# Minibinder design against a DUF4296 domain-containing protein

The target is a bacterial DUF4296 domain-containing protein: MWQRSALIALCAVLLAACSGSDDRFVETYTDILVVRMSQRDSTDGNRQVQDVLAKHGYSEEAFRREFIERARDPERLRTLLDTARARALRHVELKAKLQQSNRQR

The starting binder is: MSKAELLRYLREFQEKSAKSLYILEEAEKRSKNKKEKKFLKKIIRKMIWAFIDIDYKIIQFLKK

The two are predicted to dock like this:
Amino acid sequence: MWQRSALIALCAVLLAACSGSDDRFVETYTDILVVRMSQRDSTDGNRQVQDVLAKHGYSEEAFRREFIERARDPERLRTLLDTARARALRHVELKAKLQQSNRQR
Amino acid sequence: MSKAELLRYLREFQEKSAKSLYILEEAEKRSKNKKEKKFLKKIIRKMIWAFIDIDYKIIQFLKK
């Protein structure tokens, strides 16, 4: 029990150190989109998405709360999601370009 | 229907659905029933994943 309290305190410190919360949200959403584009089975995708959330210091509940907080300003949320979609598309295009280059070798 | 027009409808849908998310969160916070809160959290989770799935499908549609 005390080890779990120390883990929670560590996570809280990490969250306090991250000041650009919109940037973190957009990067997290982008990474989720990238992972989803590589998967066909949503059940297996949940584990990889949990890894993305953990990479950015999110629990699933914390990400949900940040999503809903931003949803209170729908125009702002739209702008953030448009940004994330554009980044995810660029990632897919870059990956395809790198794969083409590897075949030419 | 044009690709731009379809995208406008999907963006409008997401914008309106965002309001539904915080309404459901308020209902979940007010709930005093443990089973009811768990049910609402599951619905909210599914809605957020639907946002992600719509965005993923938009990306696939916009690809050449």

All structures and changes in binding described here come from computation, not experiment.

Candidate 1. The binder replacement R45K has a neutral predicted effect. On the binder's second helix, R45 forms a salt bridge with target E60, and lysine keeps that bridge while also resting against the glutamate. Either positive side chain appears to serve, and the starting binder remains the parent sequence.

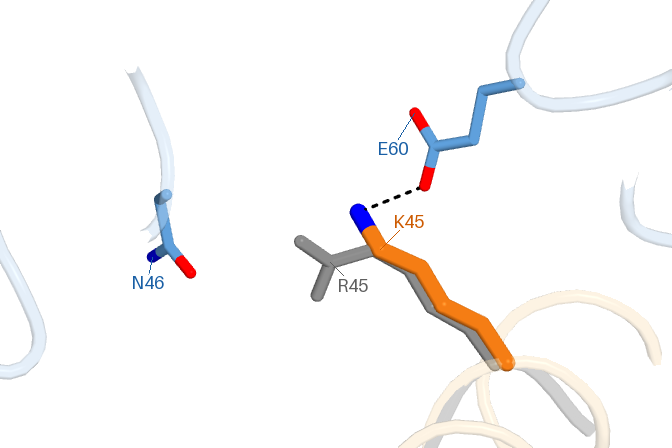
R45K is shown with target N46 and E60, the old side chain in gray, the new one in orange and target residues in blue. Here and below, any dashes link polar atoms that lie close in one sampled model; some don't hold up in repeat predictions, and the text doesn't count them.

Candidate 2. For Y22F+I59Y, the predicted effect is negative. On the first helix, F22 keeps the tyrosine's contact with target R72 and adds I68. On the second, Y59 still meets target M37, R85 and L89 but loses L33, while binder D55 loses its packing against target Y29 and L33. The ring may fit this patch less well than isoleucine, though either replacement could be responsible. Neither is kept.

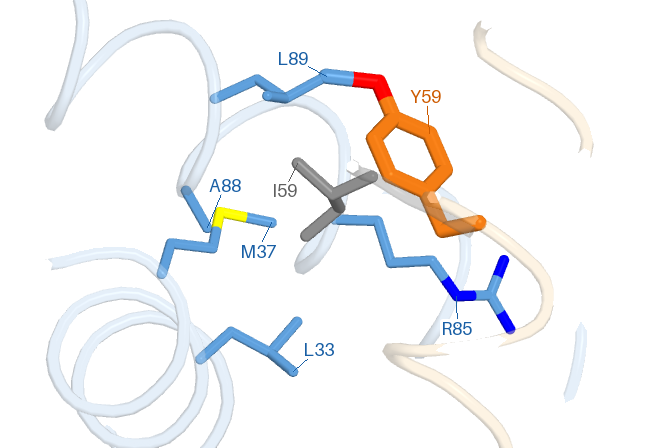
I59Y is shown with target L33, M37, R85, A88 and L89.

Candidate 3. E25M+F51Q has a negative predicted effect. M25 touches target I68, as the glutamate does. Q51 lies against target F67 and L81, but the backbone hydrogen bond from position 51 to target Y29 disappears. A polar amide is plausibly a poor substitute for a ring among these nonpolar neighbors, although the pair prevents assigning blame. The parent sequence stands.

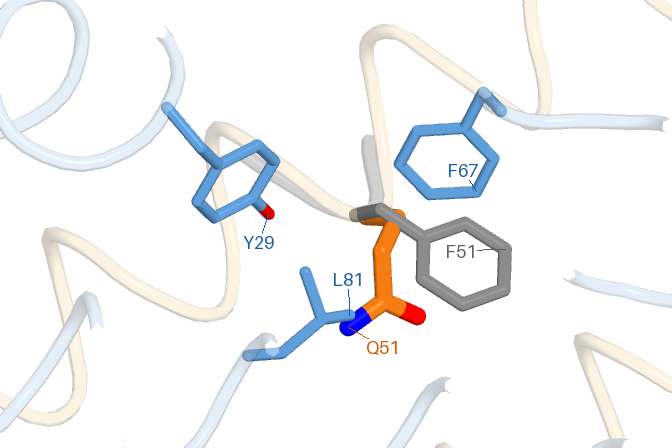
F51Q is shown with target Y29, F67 and L81.

Candidate 4. With I48D+I59T, the predicted effect is strongly negative, and the binder cannot be placed reliably. In the parent sequence, I48 sits against target R64, F67 and I68, and I59 against target L33, M37, R85 and L89. Putting a charge in one largely nonpolar patch and a small polar group in the other probably undermines the interface. Both are discarded.

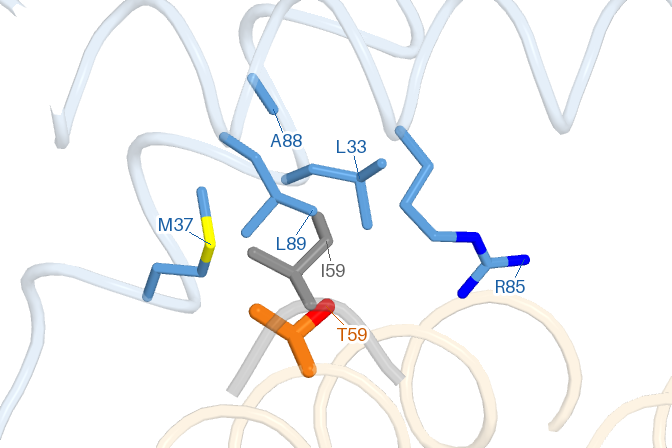
I59T is shown with target L33, M37, R85, A88 and L89.

Candidate 5. D55E alone has a large negative predicted effect, leaving no dependable model of the complex. Binder D55 hydrogen-bonds to target Y29, forms a salt bridge with R85 and fits against L33. Glutamate has the same charge but is one methylene longer, so the result suggests that the placement of the carboxylate matters. Aspartate stays.

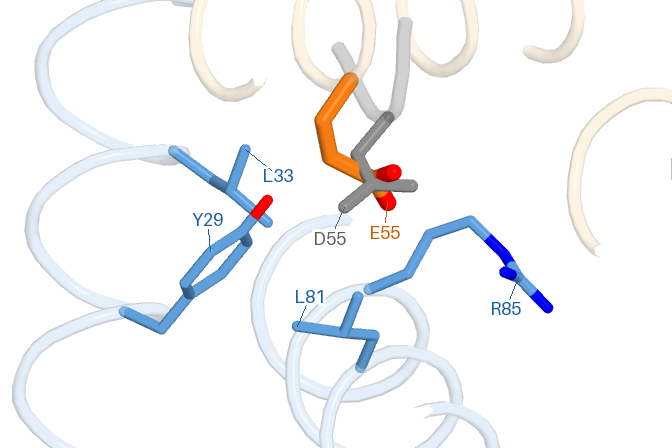
D55E is shown with target Y29, L33, L81 and R85.

Candidate 6. The predicted effect of E15R+I48A is neutral. Reversing the charge at binder position 15 removes a salt bridge to target R78, and A48 keeps target F67 while losing R64 and I68. New contacts, including a hydrogen bond from binder W49 to target E60, may compensate. The pair is tolerated but not carried forward.

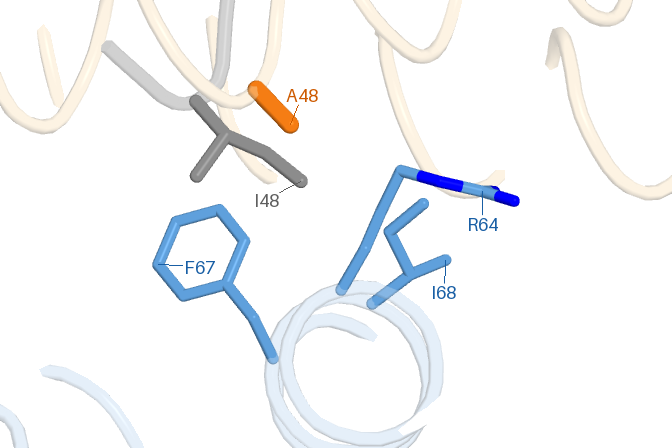
I48A is shown with target R64, F67 and I68.

Candidate 7. A18L+W49Q also comes out neutral in predicted effect. Binder A18 touches target A71, and the larger leucine extends to F67 and L77 as well. Meanwhile, Q49 gives up the tryptophan's contact with target V49 and only grazes R36. A gain may offset a loss, or both may matter little. The parent sequence is unchanged.

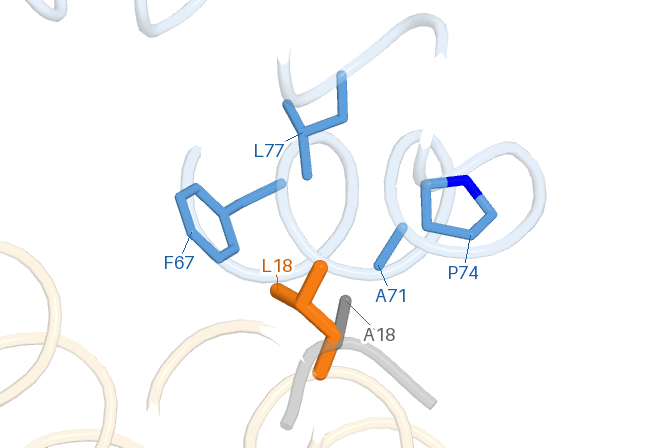
A18L is shown with target F67, A71, P74 and L77.

Candidate 8. Y22M+D55E gives a negative predicted effect. M22 retains target R72 and adds A71. E55 keeps the salt bridge to target R85, but loses the hydrogen bond to Y29 and approaches the like charge of D82. This supports the idea that glutamate misplaces its carboxylate, though the contacts do not explain why the penalty is milder than for D55E alone. Neither replacement is kept.

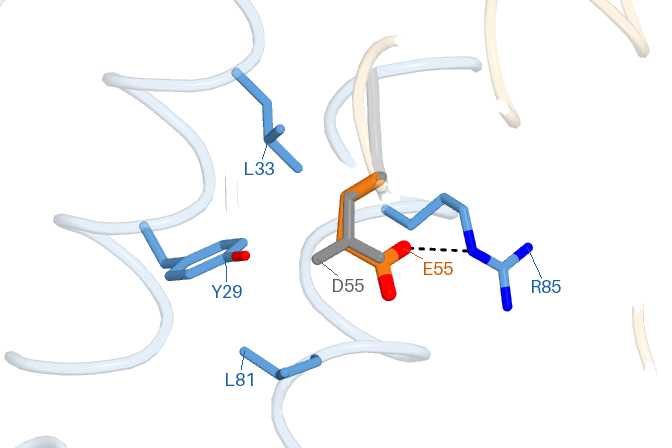
D55E is shown with target Y29, L33, L81 and R85.

Candidate 9. For F51K, the predicted effect is negative. Lysine still touches target F67, but the backbone hydrogen bond to Y29 goes. Nearby, binder I52 loses target I32 and binder D55 loses target L33. A flexible, charged chain probably seats this stretch of helix less well than the ring, so F51 stays.

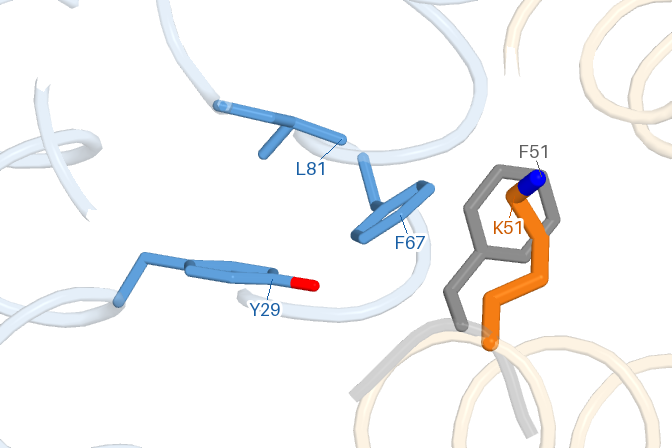
F51K is shown with target Y29, F67 and L81.

Candidate 10. A27M+K63L has a positive predicted effect. Position 27, on the first helix, has no lasting target contact with either residue. At the end of the second helix, K63 touches target V92, whereas L63 lies against L89 and E93. Binder L21 also gains target I68, and binder F51 gains target L81. Extending the nonpolar surface with leucine is a plausible cause, though M27 could help indirectly. This becomes the parent sequence.

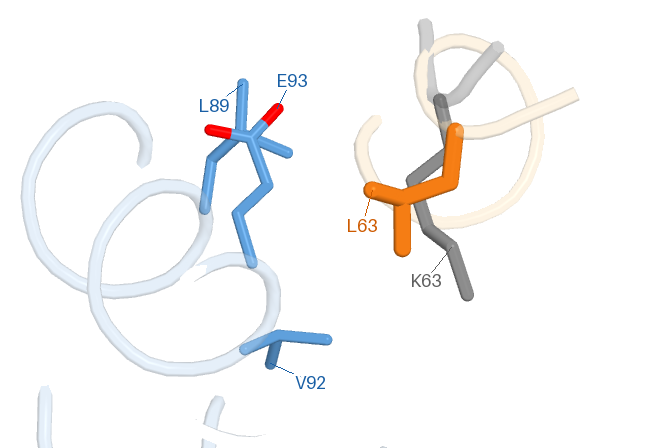
K63L is shown with target L89, V92 and E93.

Candidate 11. When F51K is made in the new parent sequence, the predicted effect is strongly negative. The binder shifts on the target, and position 51 loses F67, L81 and the backbone hydrogen bond to Y29. The lysine ends up near target R85, another positive charge. Its failure in both backgrounds suggests that this site needs an uncharged, nonpolar surface, and F51 is retained.

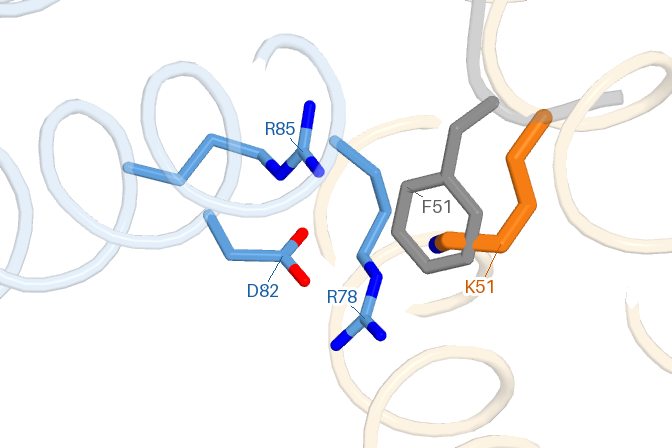
F51K is shown with target R78, D82 and R85, with the old binder laid onto the new pose.

Candidate 12. The predicted effect of Y22E is negative. Glutamate keeps the contact with target R72 and even forms a salt bridge to it, while binder I48 loses target I68. An exposed ion pair often gains little over interactions with water, and it may not repay the loss of tyrosine's broad ring. Y22 stays.

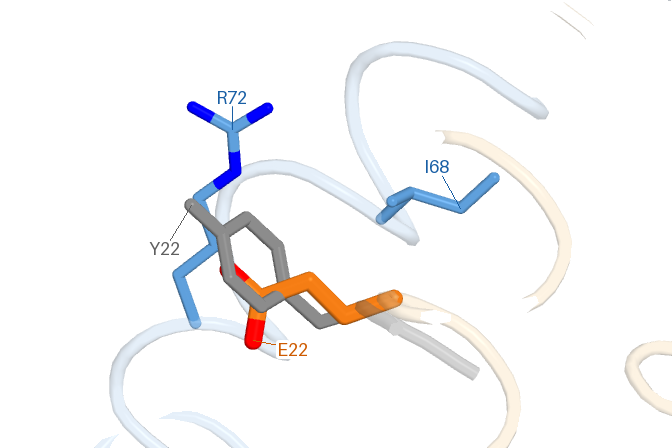
Y22E is shown with target I68 and R72.

Candidate 13. Y56V produces a positive predicted effect. On the second helix, tyrosine lies against target R36 and M37, while valine meets L33 and M37. Binder K19 loses its contact with target P74. A compact hydrophobic side chain seems to suit the leucine and methionine surface better than a long aromatic one. V56 joins the parent sequence.

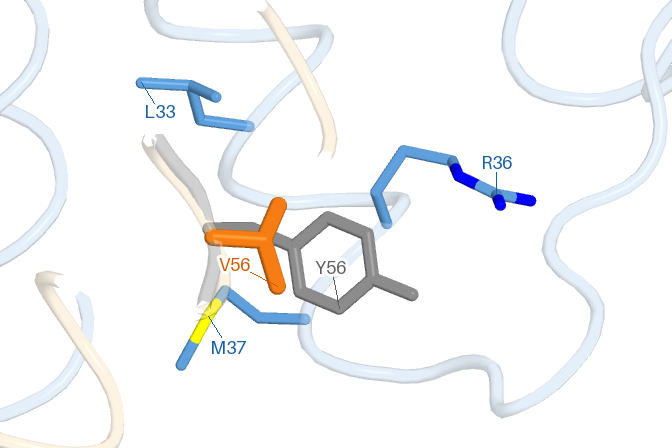
Y56V is shown with target L33, R36 and M37.

Candidate 14. With Q14Y+R45M, the predicted effect is negative. Position 14 only brushes target R85 before and after. M45 rests against target E60 and R64 but cannot form the salt bridge to E60, and binder R11 loses its own bridge to target D82. Since lysine is tolerated at 45, the missing charge is a reasonable suspect, but Y14 may contribute. Both are dropped.

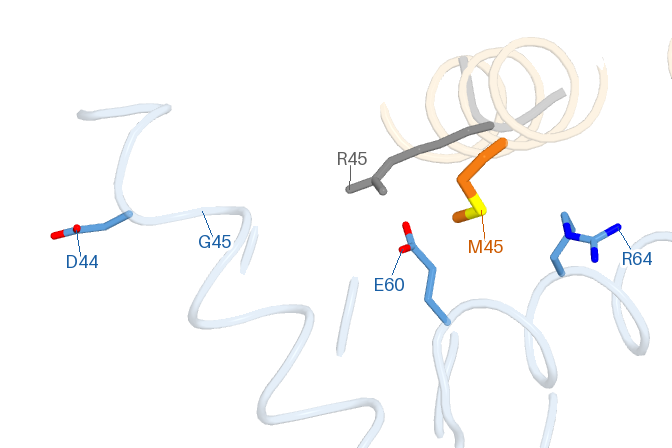
R45M is shown with target D44, G45, E60 and R64.

Candidate 15. I44V is neutral in its predicted effect. In the parent sequence, I44 on the second helix touches target R64, and valine contacts both R64 and I68. The two branched side chains appear to do a similar job despite the difference in size. I44 remains.

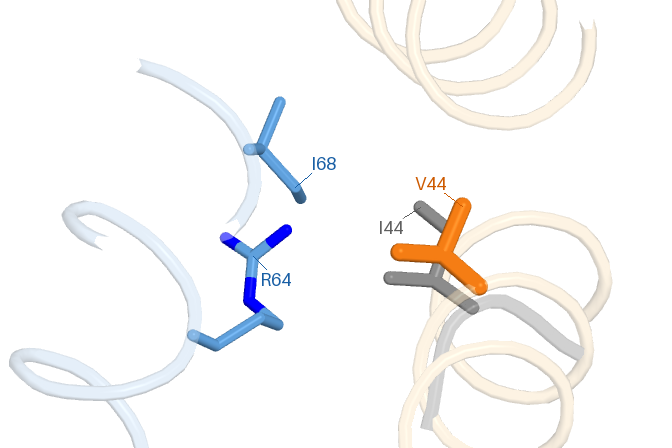
I44V is shown with target R64 and I68.

Candidate 16. For F51Y, the predicted effect is negligible. Tyrosine preserves the contacts with target F67 and L81 and the backbone hydrogen bond to Y29, although binder I48 loses target I68. Set beside the lysine results, this suggests that the ring is what counts and that a hydroxyl can be accommodated. The parent sequence keeps F51.

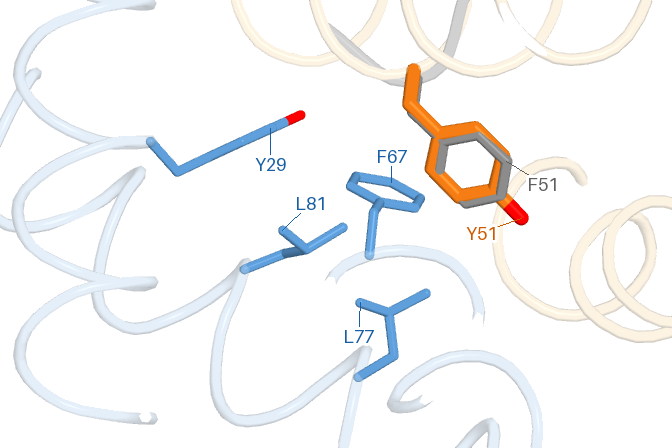
F51Y is shown with target Y29, F67, L77 and L81.

Candidate 17. E25A+K64S has a positive predicted effect. A25 keeps the contact with target I68, while terminal position 64 has no persistent target contact before or after. Binder I44 loses target R64, so added contacts do not explain the gain. Removing a charge beside nonpolar I68 may help, as may alanine's preference for helices, but neither replacement is tested alone. Both enter the parent sequence.

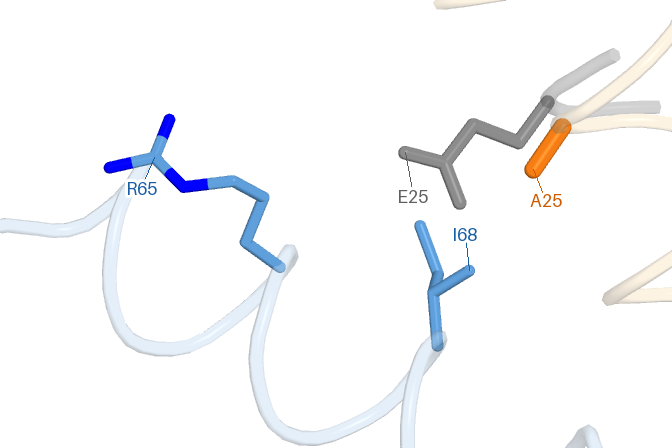
E25A is shown with target R65 and I68.

Candidate 18. I23A+N33S has a neutral predicted effect. Binder position 23 lies on the first helix and position 33 in the connecting loop, and neither engages the target consistently with the old or new residue. Binder Y22 picks up target I68 without evident benefit. The pair is not adopted.

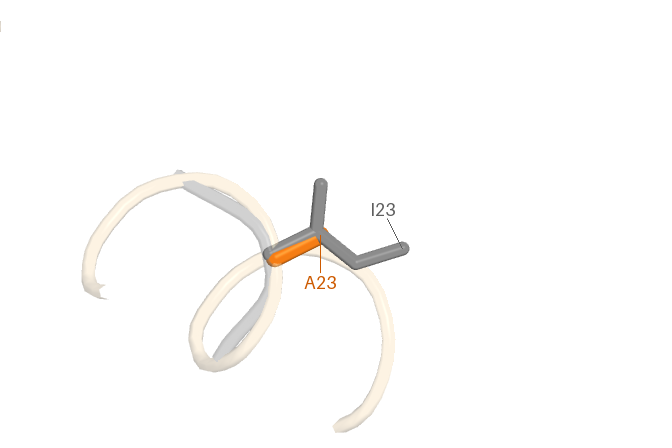
I23A is shown, with no target residue near enough to be drawn.

Candidate 19. The predicted effect of I23A+E36R is likewise neutral. Binder position 36, early in the second helix, is off the interface like position 23, which probably explains why a charge reversal is tolerated. Binder E15 gains packing against target E75 and R78, but the parent sequence stays as it is.

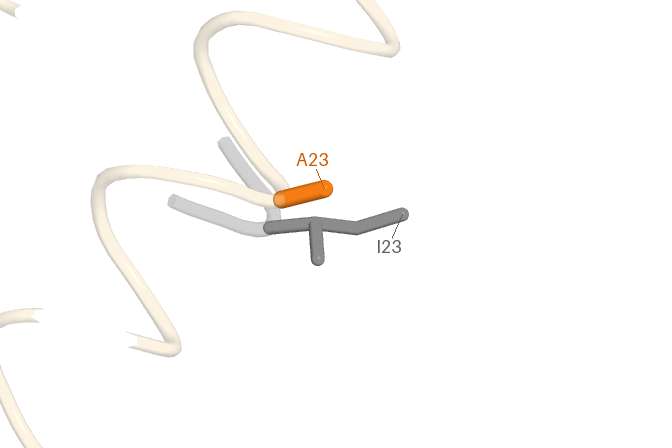
I23A is shown, again without any target residue in drawing range.

The best design overall is candidate 17, which carries E25A+A27M+Y56V+K63L+K64S. Its predicted binding is far better than that of the starting binder, and its interface is modelled with confidence.

Its sequence is: MSKAELLRYLREFQEKSAKSLYILAEMEKRSKNKKEKKFLKKIIRKMIWAFIDIDVKIIQFLLS

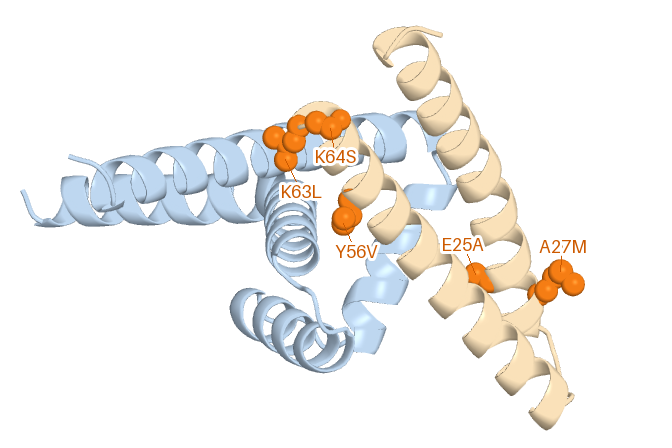
The final complex is shown with the target in pale blue, the binder in pale orange and side chains that differ from the start as orange spheres.

The predictions favor a binder whose second helix lays a nonpolar face along the target, held in register by well-placed polar groups. The clearest preferences are an aromatic ring at binder position 51, against target F67 and L81, and a short aspartate at 55, pairing with target Y29 and R85. Compact hydrophobic residues fill out this face: I48 by target F67, I52 by Y29 and I32, V56 by M37, I59 by L33, M37 and L89, and L63 by L89 and V92. Among these, only V56 is supported by a replacement made alone.

At the margins, the models favor arginine or lysine at binder position 45 opposite target E60, and tyrosine over glutamate at 22 beside target R72. The best design also has alanine at 25 against target I68 and a salt bridge from binder D53 to target R36. Binder positions 23, 33 and 36 appear permissive. The predictions argue against lysine at 51, glutamate at 22 or 55 and, with less certainty, polar residues at 48, 51 and 59 or a bulky ring at 59.